# Designing a nanobody against YjbR

The starting design is a 121-residue nanobody (VHH) with no reliably predicted way of sitting on its target, the YjbR protein from Actinomycetes. All structures and outcomes here are computed predictions, not experimental measurements.

Target sequence: MNIDEVSRAALSLAGVRESSRAGRLKWALDGRLVARQIDDESVVIRTDFAEREQVLRAHPTTFFVPPRFDAHMMVVARLPDADPAAVTAAIHAAWELQRSA

Starting design: QVQLVETGGGSVQAGDSLTLSCAASERIDASWVLGWYRQVPGKEREPVAALALAIGYTNYADSVEGRFTISRDNAKNTMYLRMSSLKPEDTAVYYCAADEFPIDLDDFDYWGQGTQVTVSS

Predicted starting complex, target first:
Amino acid sequence: MNIDEVSRAALSLAGVRESSRAGRLKWALDGRLVARQIDDESVVIRTDFAEREQVLRAHPTTFFVPPRFDAHMMVVARLPDADPAAVTAAIHAAWELQRSA
Amino acid sequence: QVQLVETGGGSVQAGDSLTLSCAASERIDASWVLGWYRQVPGKEREPVAALALAIGYTNYADSVEGRFTISRDNAKNTMYLRMSSLKPEDTAVYYCAADEFPIDLDDFDYWGQGTQVTVSS
């Protein structure tokens, strides 16, 4: 999976806008985080802690949490190693979470 | 869009205490990180304190640890920086900041306009 595929998945969701800062892409619903690029091959996806633990358990080769992000309600996907269906589902769940907020 | 407004700055003497407030125009939920930064003219803006709301995690710059306390009143949608044992070196413009995921020091989406704190010896 690559950044263009993440962008396509995020932008397919109603109201999601793409922006860029410092060469990194961000996808947000009304300014609330859905996903964010952290480098050329990785994205952060917004979760709550319960969903974070669920996706880490279900897809341990797709998702991880670096120690520096342990206190944040999100999960990281490394796109070259990722299951595209798992990443797409996580983006959709992030969008649902921000819709309900 | 979240707008942040700082209040509580002013001039005090060394050893005094001062509390800064940061009011948010919209509700900040538990997924957010809140921070205080300061800038001395001619120097880079530096982090002072951060609060990760989800788990109540706080972090302080070494120069202020034990003297400054970051906190939040969720009911008033307001963040605070309580500063005690103030030193002339604490003289700066203080900014509040908020974001759901700040990757780098200046990667916050929302910033206040700043409030001056001046500490005389």
């Amino acid at each position: 999976m690559n950044i263009d595929e993440v962008s396509r998945a995020a932008l397919s969701l109603a109201g999601v806008r793409e922006s860029s800062r410092a060469g990194r892409l961000k996808w947000a619903l009304d300014g609330r985080l859905v996903a964010r690029q952290i480098d050329d091959e990785s994205v952060v996806i917004r979760t709550d802690f319960a969903e974070r633990e669920q996706v880490l358990r279900a897809h341990p080769t797709t998702f991880f949490v670096p120690p520096r992000f342990d206190a944040h309600m999100m999960v990281v996907a490394r796109l070259p190693d990722a299951d595209p269906a798992a990443v797409t589902a996580a983006i959709h769940a992030a969008w649902e979470l921000q819709r309900s907020a | 869009q979240v707008q942040l407004v700082e209040t509580g700055g002013g001039s005090v003497q060394a050893g005094d205490s001062l509390t800064l407030s940061c009011a948010a125009s919209e509700r900040i939920d538990a997924s957010w990180v809140l921070g205080w930064y300061r800038q001395v003219p001619g120097k880079e803006r530096e982090p002072v304190a951060a609060l990760a709301l989800a788990i109540g995690y706080t972090n302080y710059a070494d120069s202020v640890e034990g003297r400054f306390t970051i906190s939040r009143d969720n009911a008033k949608n307001t963040m605070y920086l309580r500063m005690s044992s103030l030193k002339p070196e604490d003289t700066a413009v203080y900014y509040c900041a908020a974001d759901e995921f700040p990757i780098d020091l200046d990667d916050f989406d929302y910033w206040g306009q700043g409030t001056q704190v001046t500490v005389s010896s």

Residues are numbered sequentially along each chain, not by an antibody scheme. CDR1, CDR2 and CDR3 are the binder's variable loops. Each candidate makes a swap in the running best, initially the starting design, and is compared with it.

## 1. D109R

What consequence does D109R have for binding to the target?

Result: Predicted binding becomes weaker, and the swap is dropped.

Arginine reverses the charge at this CDR3 position and lengthens the side chain. Neither version has a dependable placement on the target, so contacts cannot explain the loss.

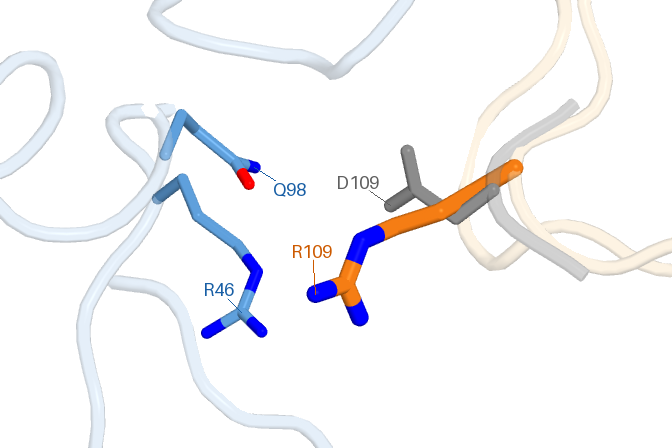
D109R near target R46 and Q98, with the old binder laid onto the new pose, the old side chain gray, the new one orange and target residues blue. Only one of the repeated predictions is pictured each time, with dashes for its possible hydrogen bonds; the text follows the consensus of the predictions, so the two can differ.

## 2. A30W

What happens to binding in the A30W candidate?

Result: It is predicted to go down, so A30 stays.

A methyl group in CDR1 gives way to a bulky aromatic side chain. The binder's placement remains uncertain, and so does the cause.

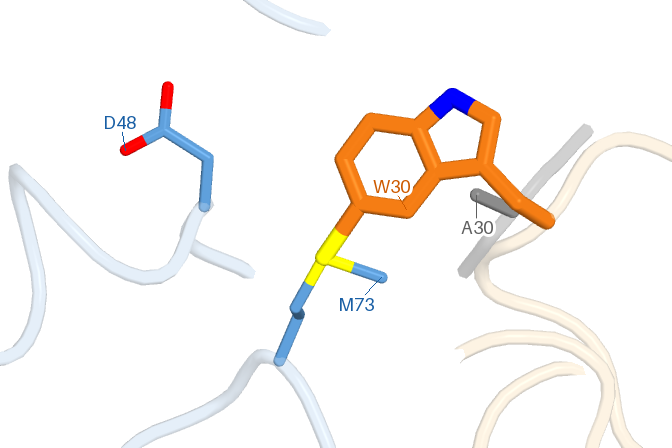
A30W with target D48 and M73.

## 3. S31K

If S31K goes into the binder, is the complex more or less stable?

Result: Less stable, as modelled. The swap is set aside.

Lysine adds length and positive charge to CDR1 in place of a small polar serine. Again there is no trustworthy interface to interpret.

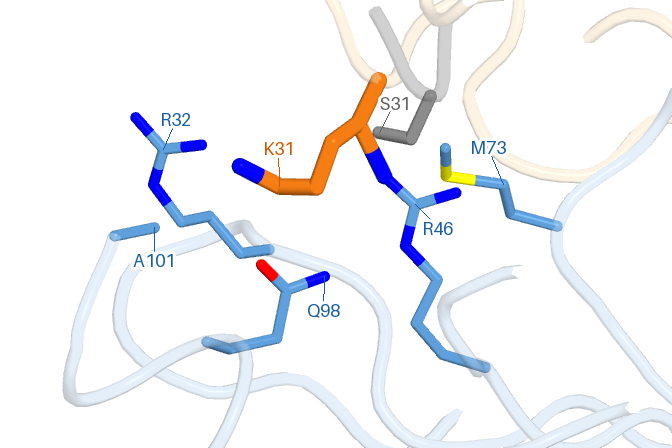
S31K with target R32, R46, M73, Q98 and A101.

## 4. D109Y

Does the D109Y candidate bind more tightly or more loosely than the running best?

Result: More loosely, by prediction. The starting design remains the running best.

The binder still has no clear placement. Since neutral tyrosine and positive arginine both do worse than aspartate, the negative charge at this CDR3 position may matter.

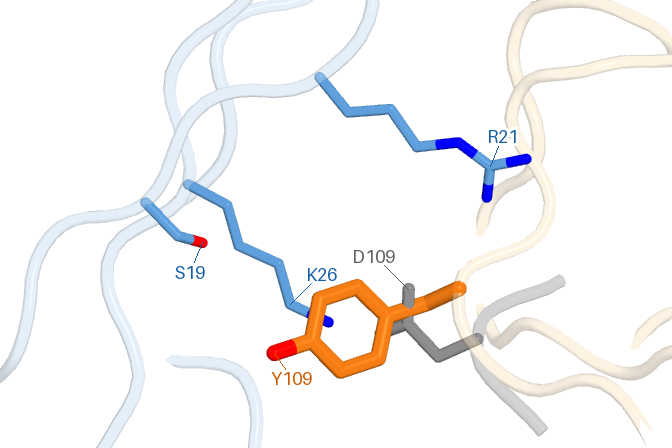
D109Y with target S19, R21 and K26.

## 5. F101Q

Does the F101Q candidate gain or lose affinity for the target?

Result: It gains predicted affinity and becomes the running best.

With glutamine replacing phenylalanine in CDR3, the binder takes up a well-defined position. Its Q101 rests against target L33, in a strand, and H72, in a loop, and forms a backbone hydrogen bond to target R36. A slimmer, polar side chain may fit here more easily than a rigid ring, though there are no reliable earlier contacts to compare.

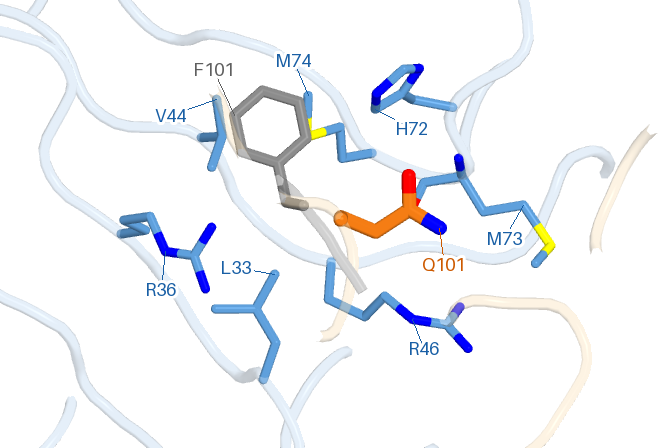
F101Q with target L33, R36, V44, R46, H72, M73 and M74.

## 6. A30I

What does A30I do to binding?

Result: Predicted binding becomes stronger, and the running best is now A30I/F101Q.

Binder A30 only grazes target M73, and I30 makes no lasting target contact. Elsewhere, binder V33 settles against target H72, and binder A54 against target F49 and M73. Hydrogen bonds from binder S31 to target R46 and from the binder's E100 backbone to target R36 disappear, as does a salt bridge between binder D99 and target K26.

The benefit therefore seems indirect, perhaps through the shape of CDR1. Bulk alone may not be enough, since tryptophan here does worse than alanine in the starting design.

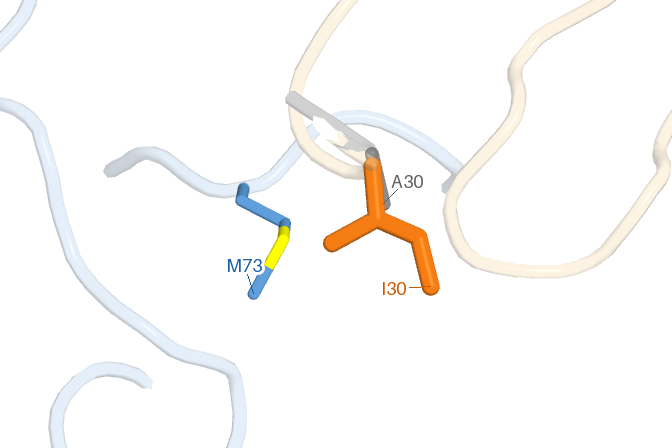
A30I with target M73.

## 7. Q101I

What happens to binding with Q101I?

Result: It is expected to go down, so Q101 stays.

In the running best, Q101 lies against target L33, V44 and H72 and hydrogen-bonds to H72. Isoleucine keeps that packing and the backbone bond to target R36, and also reaches target F69 and M74, but its side chain cannot hydrogen-bond.

Elsewhere, the polar contacts lost with A30I return, while binder Y57 leaves target A71 and binder D99 loses its salt bridge to target R21. Extra hydrophobic contact apparently does not make up for the losses.

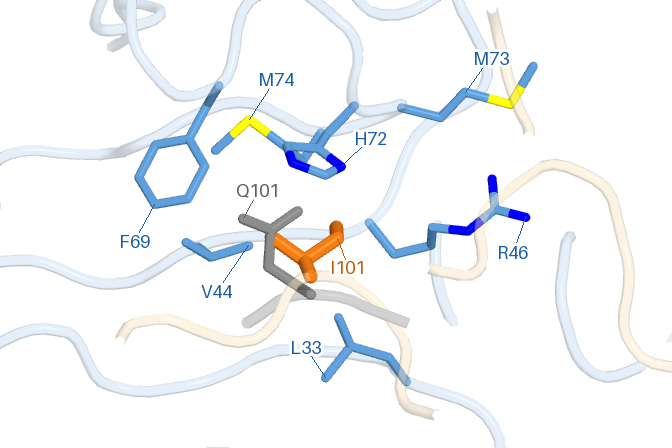
Q101I with target L33, V44, R46, F69, H72, M73 and M74.

## 8. Q101V

With Q101V in the binder, is the complex more or less stable?

Result: Less stable in the prediction. Glutamine is kept.

Valine touches target L33, V44 and M74 and retains the backbone bond to R36, but loses H72 entirely. Binder S31 and D107 gain hydrogen bonds, while binder D99 again parts from target R21. Both branched hydrophobic swaps give up that salt bridge and the hydrogen bond to target H72, which suggests that glutamine's amide helps seat the loop.

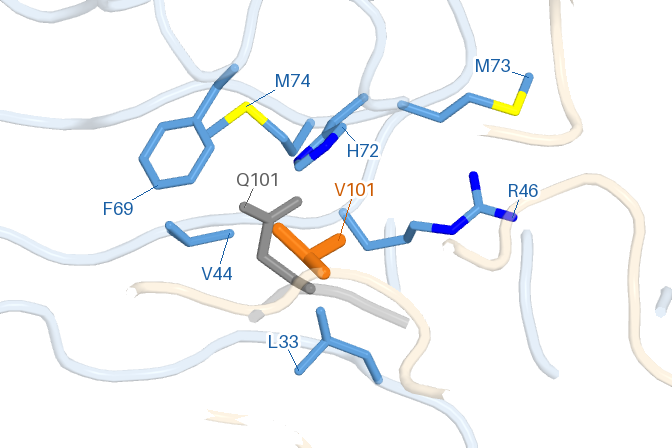
Q101V with target L33, V44, R46, F69, H72, M73 and M74.

## 9. D104V

Does D104V make the binder hold the target more tightly or more loosely?

Result: Far more loosely, as computed. The swap is dropped.

Binder D104, in CDR3, forms a salt bridge with target R24, on a strand. Valine has no charge to offer the arginine, and the binder loses its defined placement. The charge pair probably helps anchor CDR3.

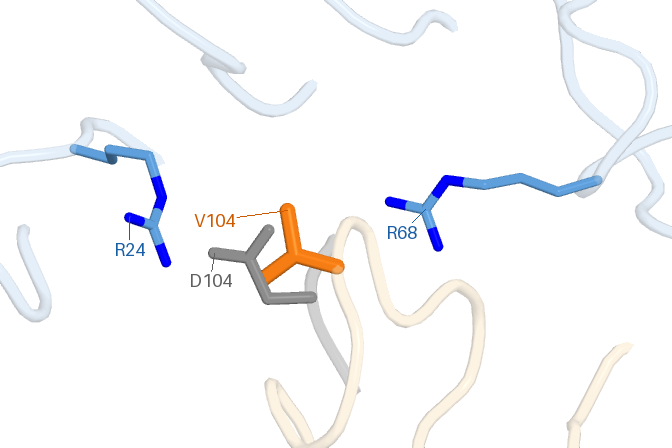
D104V with target R24 and R68.

## 10. A54P

Is affinity gained or lost with A54P?

Result: Much predicted affinity is lost, so A54 stays.

This CDR2 alanine nestles against target F49, in a helix, and M73, in a loop. With proline, the complex can no longer be modelled reliably. Proline restricts the backbone and removes its amide hydrogen, which may distort a closely fitting turn.

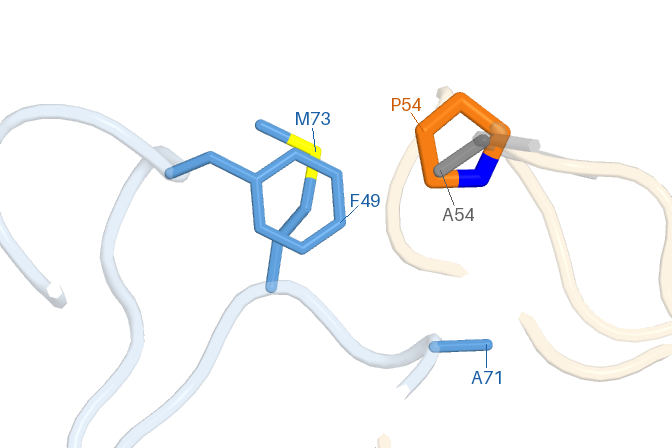
A54P with target F49, A71 and M73.

## 11. A52I

What consequence does A52I have for binding?

Result: Modelled binding becomes weaker, and the running best is unchanged.

Binder A52, in CDR2, only brushes target A71 and H72. Isoleucine presses more fully against A71, and binder I30 and S31 gain contacts with target M73 and R46, respectively. However, binder V33 loses target H72, binder Y57 loses target A71, and binder D99 loses target R21. The larger side chain seems to displace its neighbours.

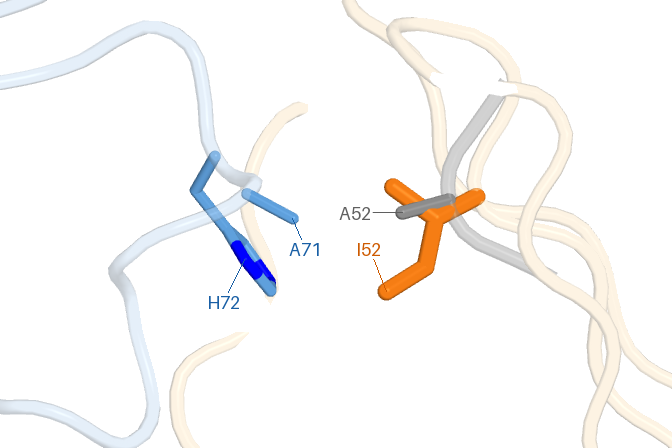
A52I with target A71 and H72.

## 12. V33K

How does binding respond to V33K?

Result: It is predicted to fall sharply, and the swap is discarded.

Binder V33, in CDR1, sits against target H72. Lysine replaces this compact hydrophobic group with a long, charged one, and no dependable arrangement remains. Size, charge or both could be responsible.

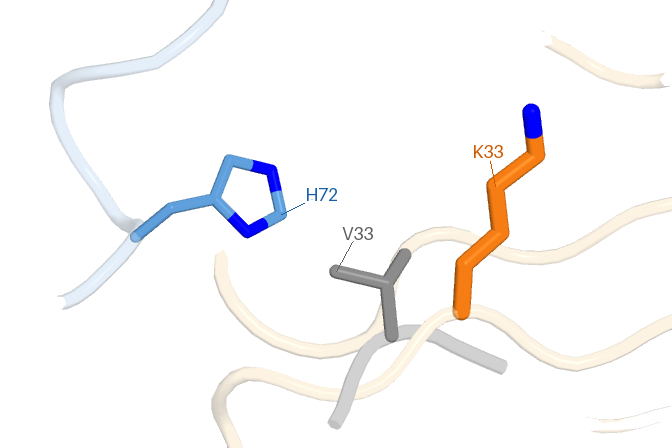
V33K with target H72.

## 13. F108I

If F108I goes into the binder, is the complex more or less stable?

Result: Far less stable, by prediction. F108 is retained.

This CDR3 phenylalanine makes only glancing contact with target R21, yet isoleucine leaves the binder without a clear placement. So light a contact does not explain the loss. The ring may instead support the shape of CDR3 from within.

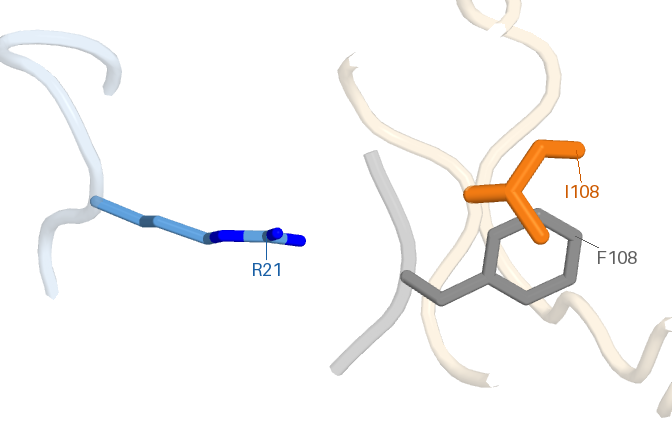
F108I with target R21.

## 14. V33L

Does the V33L candidate bind more tightly or more loosely than the running best?

Result: Far more loosely in the model, so valine stays.

Leucine is hydrophobic like valine, but it too leaves the binder's position unresolved. Taken with V33K, this suggests that the space beside target H72 calls for valine's short, beta-branched shape, and that hydrophobicity alone is insufficient.

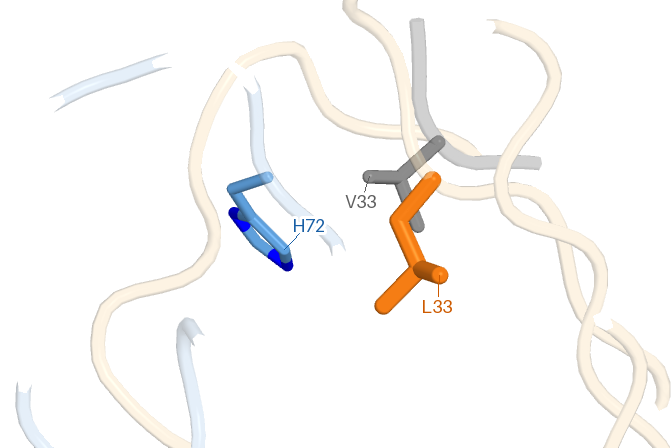
V33L with target H72.

## 15. I55K

Does the I55K candidate gain or lose affinity?

Result: It gains a great deal of predicted affinity. The running best becomes A30I/I55K/F101Q.

Binder I55, in CDR2, lies against target F49 and A71. Lysine, with its long hydrocarbon stem, preserves both contacts and adds a salt bridge to target D70. It also comes close to the positively charged target R52, and binder E100 loses a salt bridge with target R46. Adding a charge pair while keeping the packing appears to outweigh those costs.

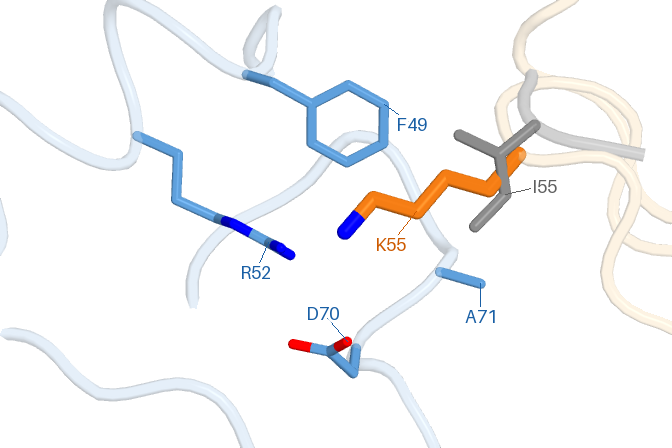
I55K with target F49, R52, D70 and A71.

## 16. Y57R

What effect does Y57R have on binding?

Result: Predicted binding becomes stronger, and Y57R joins the running best.

Binder Y57, also in CDR2, rests on target A71. Arginine keeps that contact and forms a salt bridge with target D70. As at position 55, the likely advantage is a long side chain that both covers this target loop and complements its negative charge.

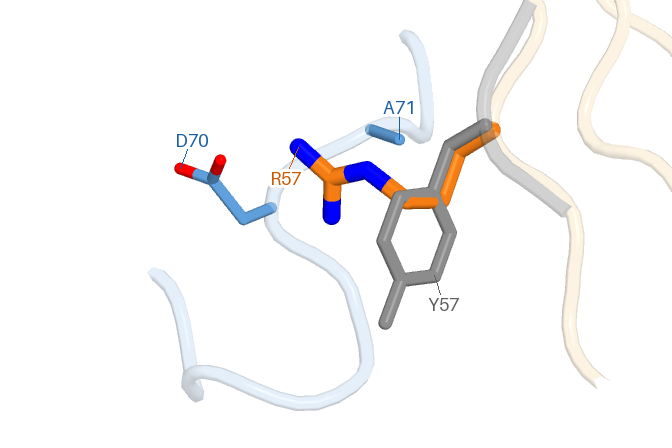
Y57R with target D70 and A71.

## 17. D109S

What happens to binding in the D109S candidate?

Result: It is predicted to drop steeply, so D109 stays.

Binder D109 forms salt bridges with target R21 and K26, whereas serine manages only a hydrogen bond to R21. Contacts shift elsewhere too: the backbone bond of binder E100 moves from target R46 to R36, binder Q101 trades target V44 for M73, and binder S31 leaves M73.

Losing the negative charge is the likeliest cause. That also fits D109R and D109Y, although those swaps are made in the starting design.

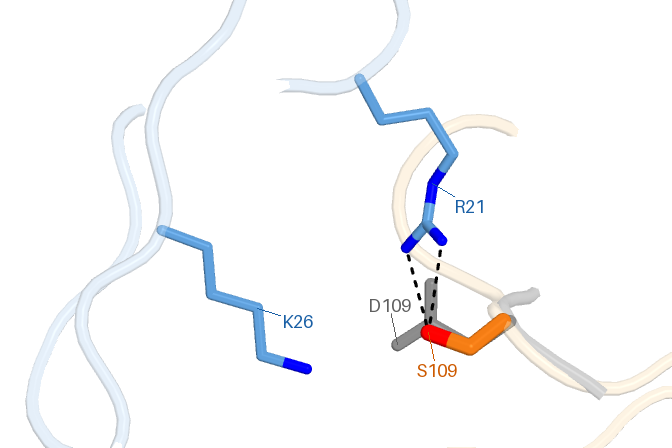
D109S with target R21 and K26.

## The overall best design

The best design is A30I/I55K/Y57R/F101Q. It is predicted to bind far better than the starting design, with a confidently modelled interface.

Final sequence: QVQLVETGGGSVQAGDSLTLSCAASERIDISWVLGWYRQVPGKEREPVAALALAKGRTNYADSVEGRFTISRDNAKNTMYLRMSSLKPEDTAVYYCAADEQPIDLDDFDYWGQGTQVTVSS

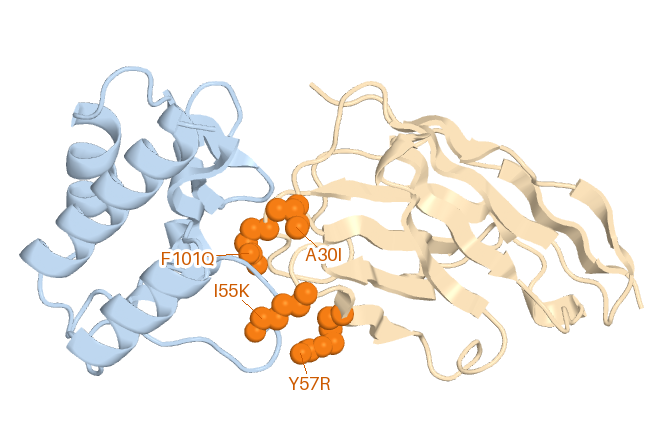
The whole final complex, with the target pale blue, the binder pale orange and the side chains that differ from the start as orange spheres.

## What this target wants from a binder

The predictions favor an acidic CDR3 facing the target's positively charged strands. Binder D99, E100, D104, D107 and D109 form a network of salt bridges with target R21, R24, K26 and R36. Swaps support keeping aspartate at 104 and 109, while the case for the others rests on contacts alone. Binder I103 adds packing against target R24, R36 and I38.

At binder position 101, the predictions favor glutamine, which lies against target L33 and V44 while hydrogen-bonding to H72. Phenylalanine, isoleucine and valine all fare worse.

In CDR2, they favor long, positive side chains near target D70 and A71. In the final model, binder R57 holds the salt bridge to target D70, while binder K55 no longer shows that bridge but still covers target F49 and A71. Nearby, compact binder residues suit the surface formed by target F49, A71, H72 and M73: valine at 33 and alanine at 52 and 54. Binder I30 and F108 seem to help indirectly, so little target contact does not mean a position is free to change.

The predictions argue against removing the binder's negative charge at 104 or 109, enlarging 33 or 52, placing proline at 54, or trading the ring at 108 for isoleucine.